# Nanobody replacements against a Bacillota HTH protein

The target is an HTH domain-containing protein from Bacillota.

Target sequence: MGDIDELLKEELENPEFAKAWEETELEYQIKEMLVAARIEKKMTQQELSQKSGVRQSNISRIEKGVCVPTLNTLNELAKGLGKRLKIEMI

Starting nanobody, numbered sequentially: QVQLQESGGGLVQAGGSLRLSCAASGSIYYIILMGWYRQAPGKEREFVATILSNGPIFYADSVKGRFTISRDNAKNTVYLQMNSLKPEDTAVYYCAVVAYASPGGPEGYLYWGQGTQVTVSS

Computed backbone of the complex, before any changes:
Amino acid sequence: MGDIDELLKEELENPEFAKAWEETELEYQIKEMLVAARIEKKMTQQELSQKSGVRQSNISRIEKGVCVPTLNTLNELAKGLGKRLKIEMI
Amino acid sequence: QVQLQESGGGLVQAGGSLRLSCAASGSIYYIILMGWYRQAPGKEREFVATILSNGPIFYADSVKGRFTISRDNAKNTVYLQMNSLKPEDTAVYYCAVVAYASPGGPEGYLYWGQGTQVTVSS
């Protein structure tokens, strides 16, 4: 954390960067939730694709953090995992 | 362990162009940030450009409109297209990556490339 904060000291002076950096954490948490659930169920990405109807390439991109899933896509993935979404504001 | 391989530096006349590349390899689970920083002799390292995992791109004021950062997520590679180069762009350019090495890790780690020299002659 200290190393990263020092790296980004100039960037963090820009409020738009600071906001985007903070939002990166939320998106990371979403992808980690999906990866953790899939690993817990001992599913491959291909198996989740078959059970959820979401293309395997899309699952791969979501788990790599290169695209943000829609709420509908998240729900389809949760169903494929045998789970339901619960969203909380803290 | 993450290794960063930089390429594309060199000598160029003012007004010219160079394209830098940085490929990240090794034990990479998730890259949060890829960026370029530069350091001229006797000066502190300064921010040049960065791209976040969710897409947003930011530039230092001194390079806006002249430099373009881009990323190939399939190759874990970041690029810096440098156009309209000026002598004041002369520096060693460093690639920096913030990445998680494994799922469930508490935080990302900062990795640096070895640097590539960019020299812009007047």

All structures and binding effects here are computed predictions, not experimental findings.

## Mutant 1

Problem: The starting nanobody is our reference, and its S53 in CDR2 grazes target T24. What is the net effect of S to M at position 53?

Solution: No net effect is predicted. Methionine only brushes target K64 and V66, suggesting a peripheral position.

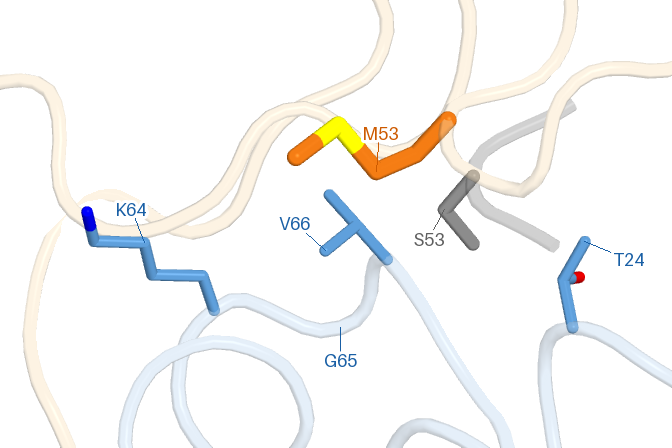
S to M at position 53 near target T24, K64 and V66, with old side chains gray, new ones orange and target residues blue. Here and below, any dashes link polar atoms that lie close in one sampled model; the discussion ignores those that don't recur across predictions.

## Mutant 2

Problem: In CDR2, L52 rests against target F17, A20 and W21, while N54 hydrogen-bonds to target T24. After L to P at position 52 and N to S at position 54, how well does the nanobody bind?

Solution: Probably far less well. No reliable pose emerges. Proline may distort the loop and uncover a hydrophobic patch, but either replacement could be responsible.

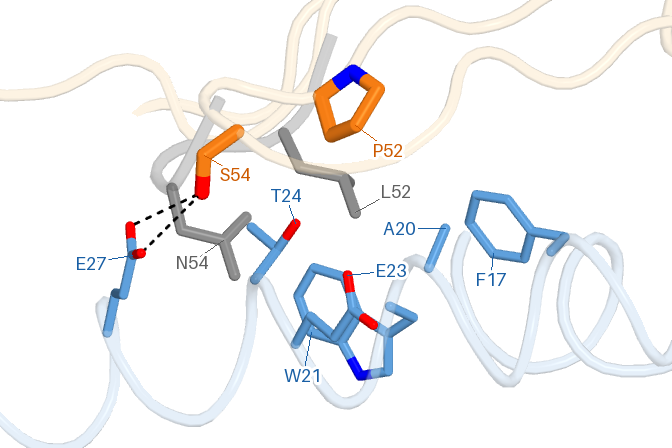
L to P at position 52 and N to S at position 54, near target F17, W21 and T24.

## Mutant 3

Problem: F58 in CDR2 contacts target E16, F17 and A20, and Y100 in CDR3 contacts target Y28. Do F to L at position 58 and Y to L at position 100 increase binding, decrease it or leave it unchanged?

Solution: Predicted binding decreases. L58 meets target E11, N14 and F17, and L100 still touches Y28. Nanobody F47 loses a backbone hydrogen bond to target E10, though neither replacement can be singled out.

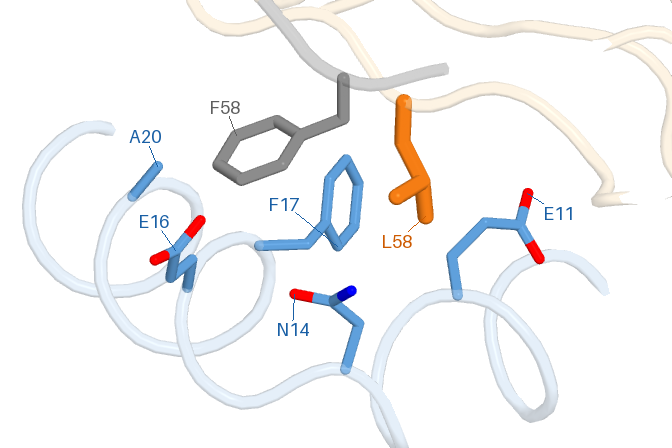
F to L at position 58 near target E11, N14 and F17.

## Mutant 4

Problem: F58 covers target F17, and A96 in CDR3 touches target L7. Do F to G at position 58 and A to M at position 96 improve affinity?

Solution: No, predicted affinity is poorer, and the pose is uncertain. Glycine may leave F17 exposed, or methionine may crowd L7.

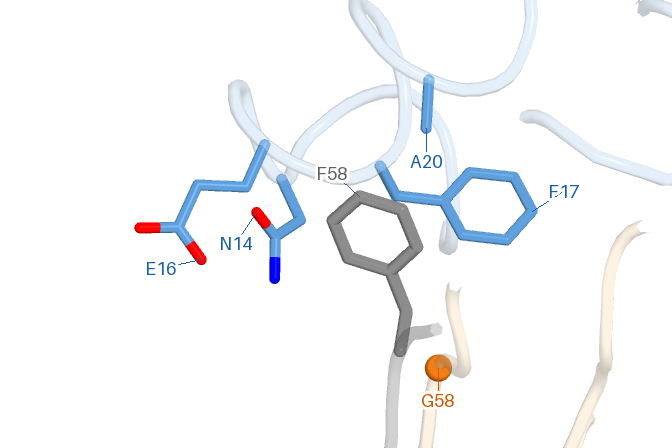
F to G at position 58 near target E16, F17 and A20.

## Mutant 5

Problem: Y30 in CDR1 lies against target Y28 and K31, and F58 against target F17. Should we expect Y to E at position 30 and F to K at position 58 to leave binding intact?

Solution: The prediction is a large change for the worse, without a dependable pose. Both replacements put charges where rings sat, plausibly sacrificing hydrophobic contact.

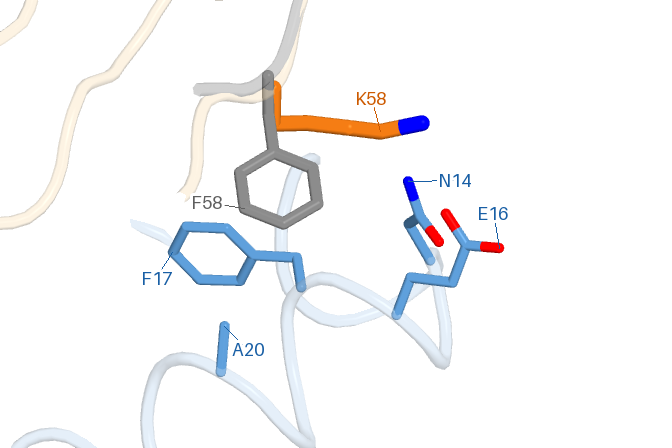
F to K at position 58, overlaid on the reference pose near target E16 and F17.

## Mutant 6

Problem: N54 hydrogen-bonds to target T24, and F58 touches target E16, F17 and A20. What is the net effect of N to I at position 54 and F to E at position 58?

Solution: A large predicted loss, with no trustworthy pose. Isoleucine's side chain cannot hydrogen-bond, and glutamate may be repelled by E16; either could matter.

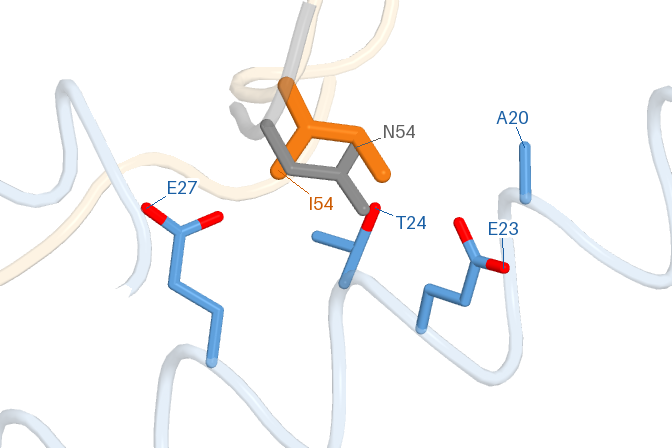
N to I at position 54 near target A20, T24 and E27.

## Mutant 7

Problem: Y29 in CDR1 hydrogen-bonds to target K31 and E32, and V98 in CDR3 touches target I4. After Y to F at position 29 and V to I at position 98, how well does the nanobody bind?

Solution: Probably about as well as before, so the reference stays. F29 contacts target Y28, K31, E32 and V35, with a backbone hydrogen bond to K31. I98 adds target L7, L8 and W21. Extra packing may offset the hydrogen bonds lost here and elsewhere.

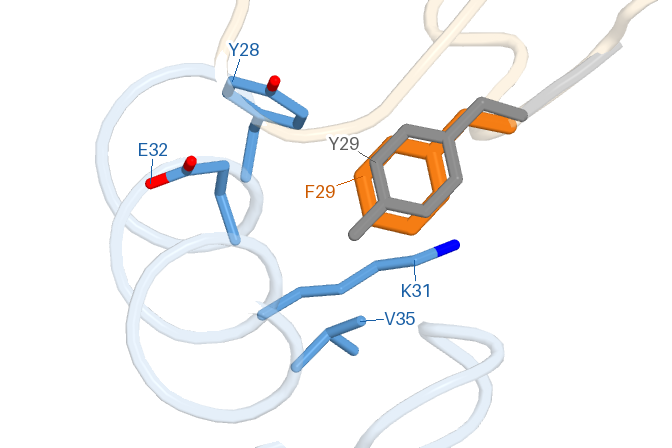
Y to F at position 29 near target Y28, K31, E32 and V35.

## Mutant 8

Problem: F58 sits against target E16, F17 and A20, and Y100 against target Y28. How would you classify the effect on binding of F to Y at position 58 and Y to W at position 100?

Solution: Decreased, in the model. Y58 gains a hydrogen bond to the E16 backbone and W100 gains one to Y28, while nanobody Y29 loses its bond to target E32. These contacts do not readily explain the decline.

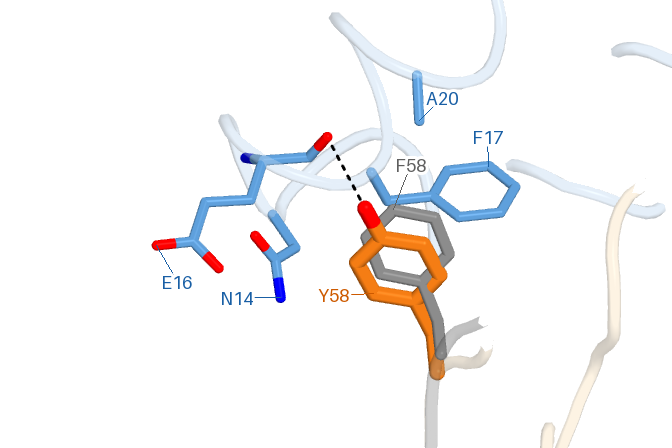
F to Y at position 58 near target E16, F17 and A20.

## Mutant 9

Problem: Y30 leans on target Y28 and K31. Does Y to H at position 30 give better affinity than the reference has?

Solution: No, predicted affinity is about equal. Histidine keeps both contacts, so a smaller ring appears sufficient.

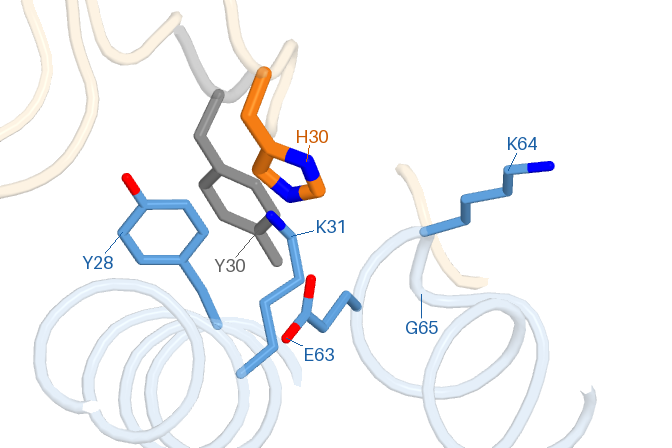
Y to H at position 30 near target Y28 and K31.

## Mutant 10

Problem: Y100 touches target Y28. Should Y to R at position 100 leave binding intact or change it?

Solution: It is predicted to change it for the better, and this mutant becomes the reference. Arginine keeps the Y28 contact and forms a salt bridge with target E25, the likely source of the gain. Nanobody P103 gains a backbone hydrogen bond to Y28 as G104 loses one to target E32, and N54 switches from target T24 to the A20 backbone.

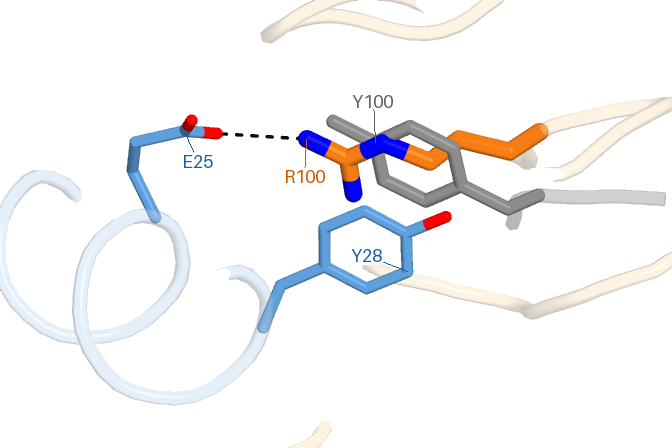
Y to R at position 100 near target E25 and Y28.

## Mutant 11

Problem: V98 contacts target I4. What is the net effect of V to I at position 98 alone?

Solution: None is predicted, and the reference stands. Isoleucine also reaches target L7 and W21, but nanobody L33 loses target L8, so the changes may cancel.

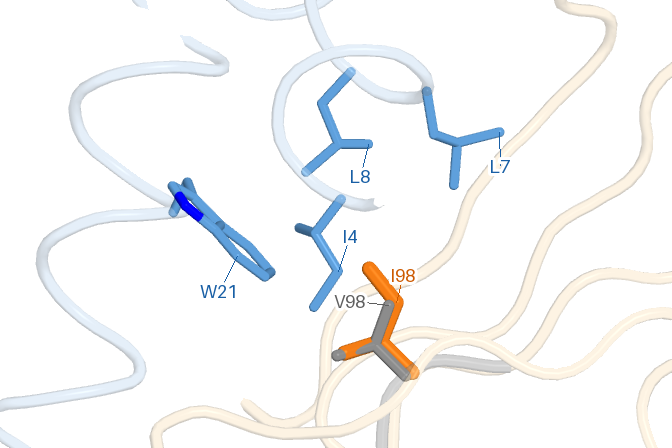
V to I at position 98 near target I4, L7 and W21.

## Mutant 12

Problem: F58 contacts target E16, F17 and A20, and V98 contacts target I4. After F to L at position 58 and V to I at position 98, how well does the nanobody bind?

Solution: Probably better than before, and both replacements enter the reference. L58 shifts toward target E11 and N14 while still covering F17, and I98 touches I4 and W21. Since I98 alone made little difference, leucine probably helps, by itself or in combination. That hints that L100 was the liability in mutant 3.

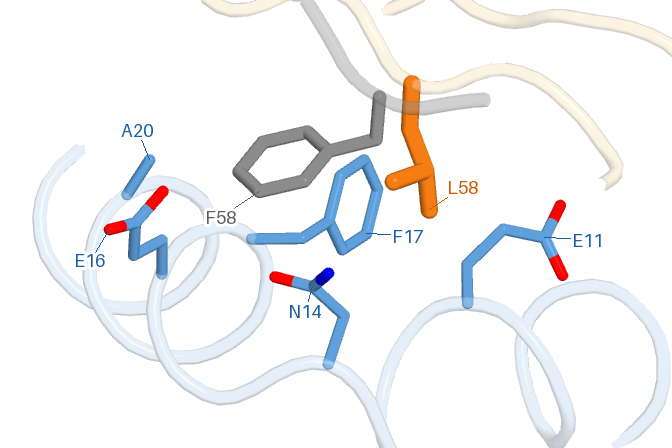
F to L at position 58 near target E11, N14 and F17.

## Mutant 13

Problem: P56 in CDR2 touches target A20, and I98 meets target I4 and W21. Is binding increased, decreased or unchanged by P to W at position 56 and I to Q at position 98?

Solution: Sharply decreased, by prediction, with no credible pose. Polar glutamine may suit the hydrophobic patch poorly, or tryptophan may be too bulky beside A20.

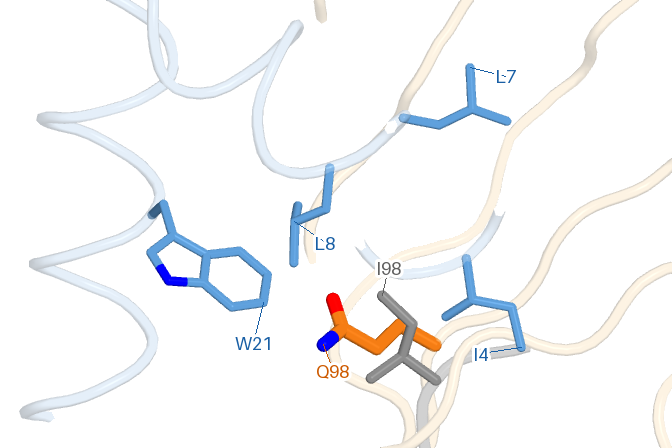
I to Q at position 98 near target I4, L7, L8 and W21.

## Mutant 14

Problem: R100 pairs with target E25 and touches Y28. Does R to Y at position 100 improve affinity?

Solution: No, predicted affinity is far poorer. Tyrosine retains Y28, but the salt bridge disappears, as do the hydrogen bonds from nanobody N54 and P103 to target A20 and Y28. This reversal supports the inference that positive charge matters here.

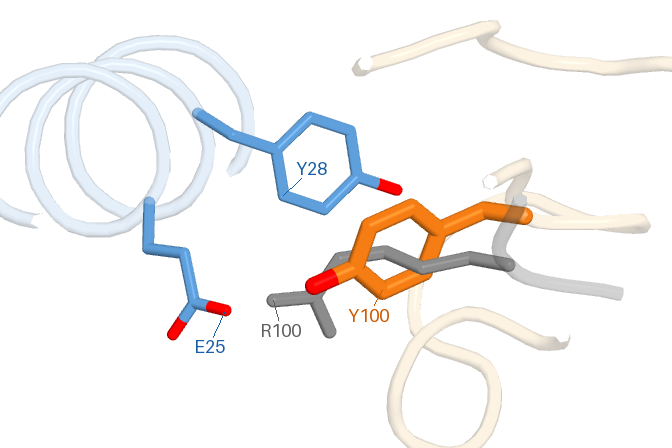
R to Y at position 100 near target E25 and Y28.

## Mutant 15

Problem: P56 rests on target A20. Should we expect P to S at position 56 to leave binding intact?

Solution: The model has it change for the better, making this mutant the reference. Serine only skims A20, while nanobody L52 regains contact with target T24 and F47 loses target E10. Removing proline may let CDR2 settle, though the contacts offer no clear explanation.

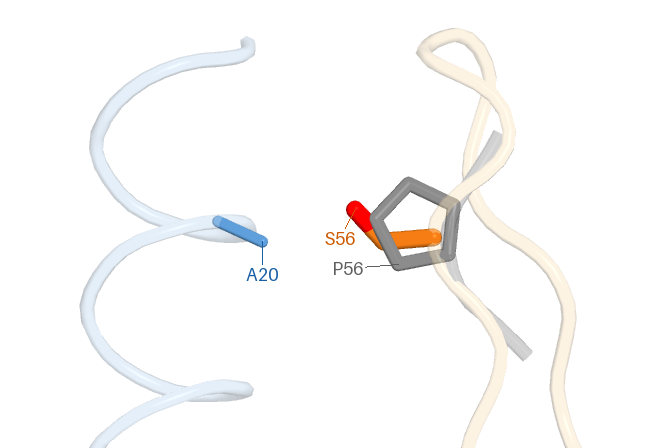
P to S at position 56 near target A20.

## Mutant 16

Problem: L33 in CDR1 lies against target L8 and W21. What is the net effect of L to V at position 33?

Solution: A large predicted loss, with no convincing pose. Valine is hydrophobic too, but perhaps too short to reach both residues.

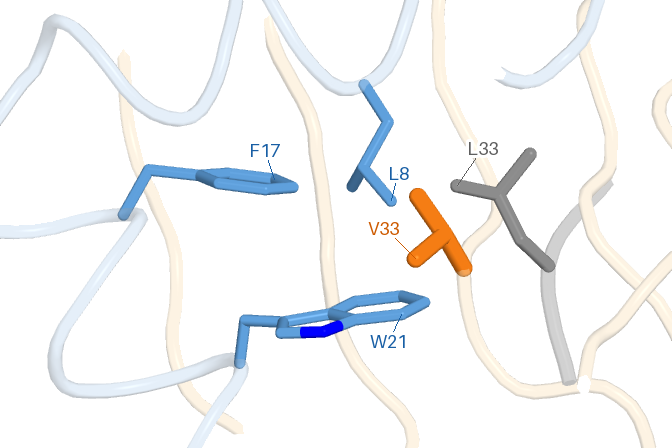
L to V at position 33 near target L8, F17 and W21.

## What the predictions favor

The best design is mutant 15, carrying S56, L58, I98 and R100. It is predicted to bind far better than the starting nanobody, with moderate confidence in the modelled interface.

Final sequence: QVQLQESGGGLVQAGGSLRLSCAASGSIYYIILMGWYRQAPGKEREFVATILSNGSILYADSVKGRFTISRDNAKNTVYLQMNSLKPEDTAVYYCAVIARASPGGPEGYLYWGQGTQVTVSS

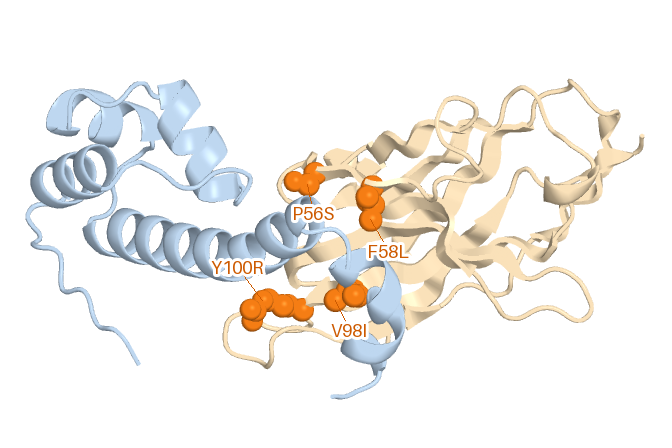
The final complex, with target pale blue, nanobody pale orange and replaced side chains as orange spheres.

The predictions favor hydrophobic cover for target I4, L7, L8, F17 and W21, supplied by nanobody L33, L52, L58 and I98, with L110 and framework Y37 and W112 around target L7. Beside that patch, they favor arginine at position 100 to pair with target E25. Serine is preferred to proline at 56, and either tyrosine or histidine serves at 30. Nanobody Y29, Y37 and N54 supply hydrogen bonds to target E32, E11 and E27, respectively.

The clearest things to avoid are shortening nanobody L33 to valine and giving up R100. Proline at 52, glycine or a charge at 58, and glutamine at 98 also look unfavorable, although each appears only alongside another replacement.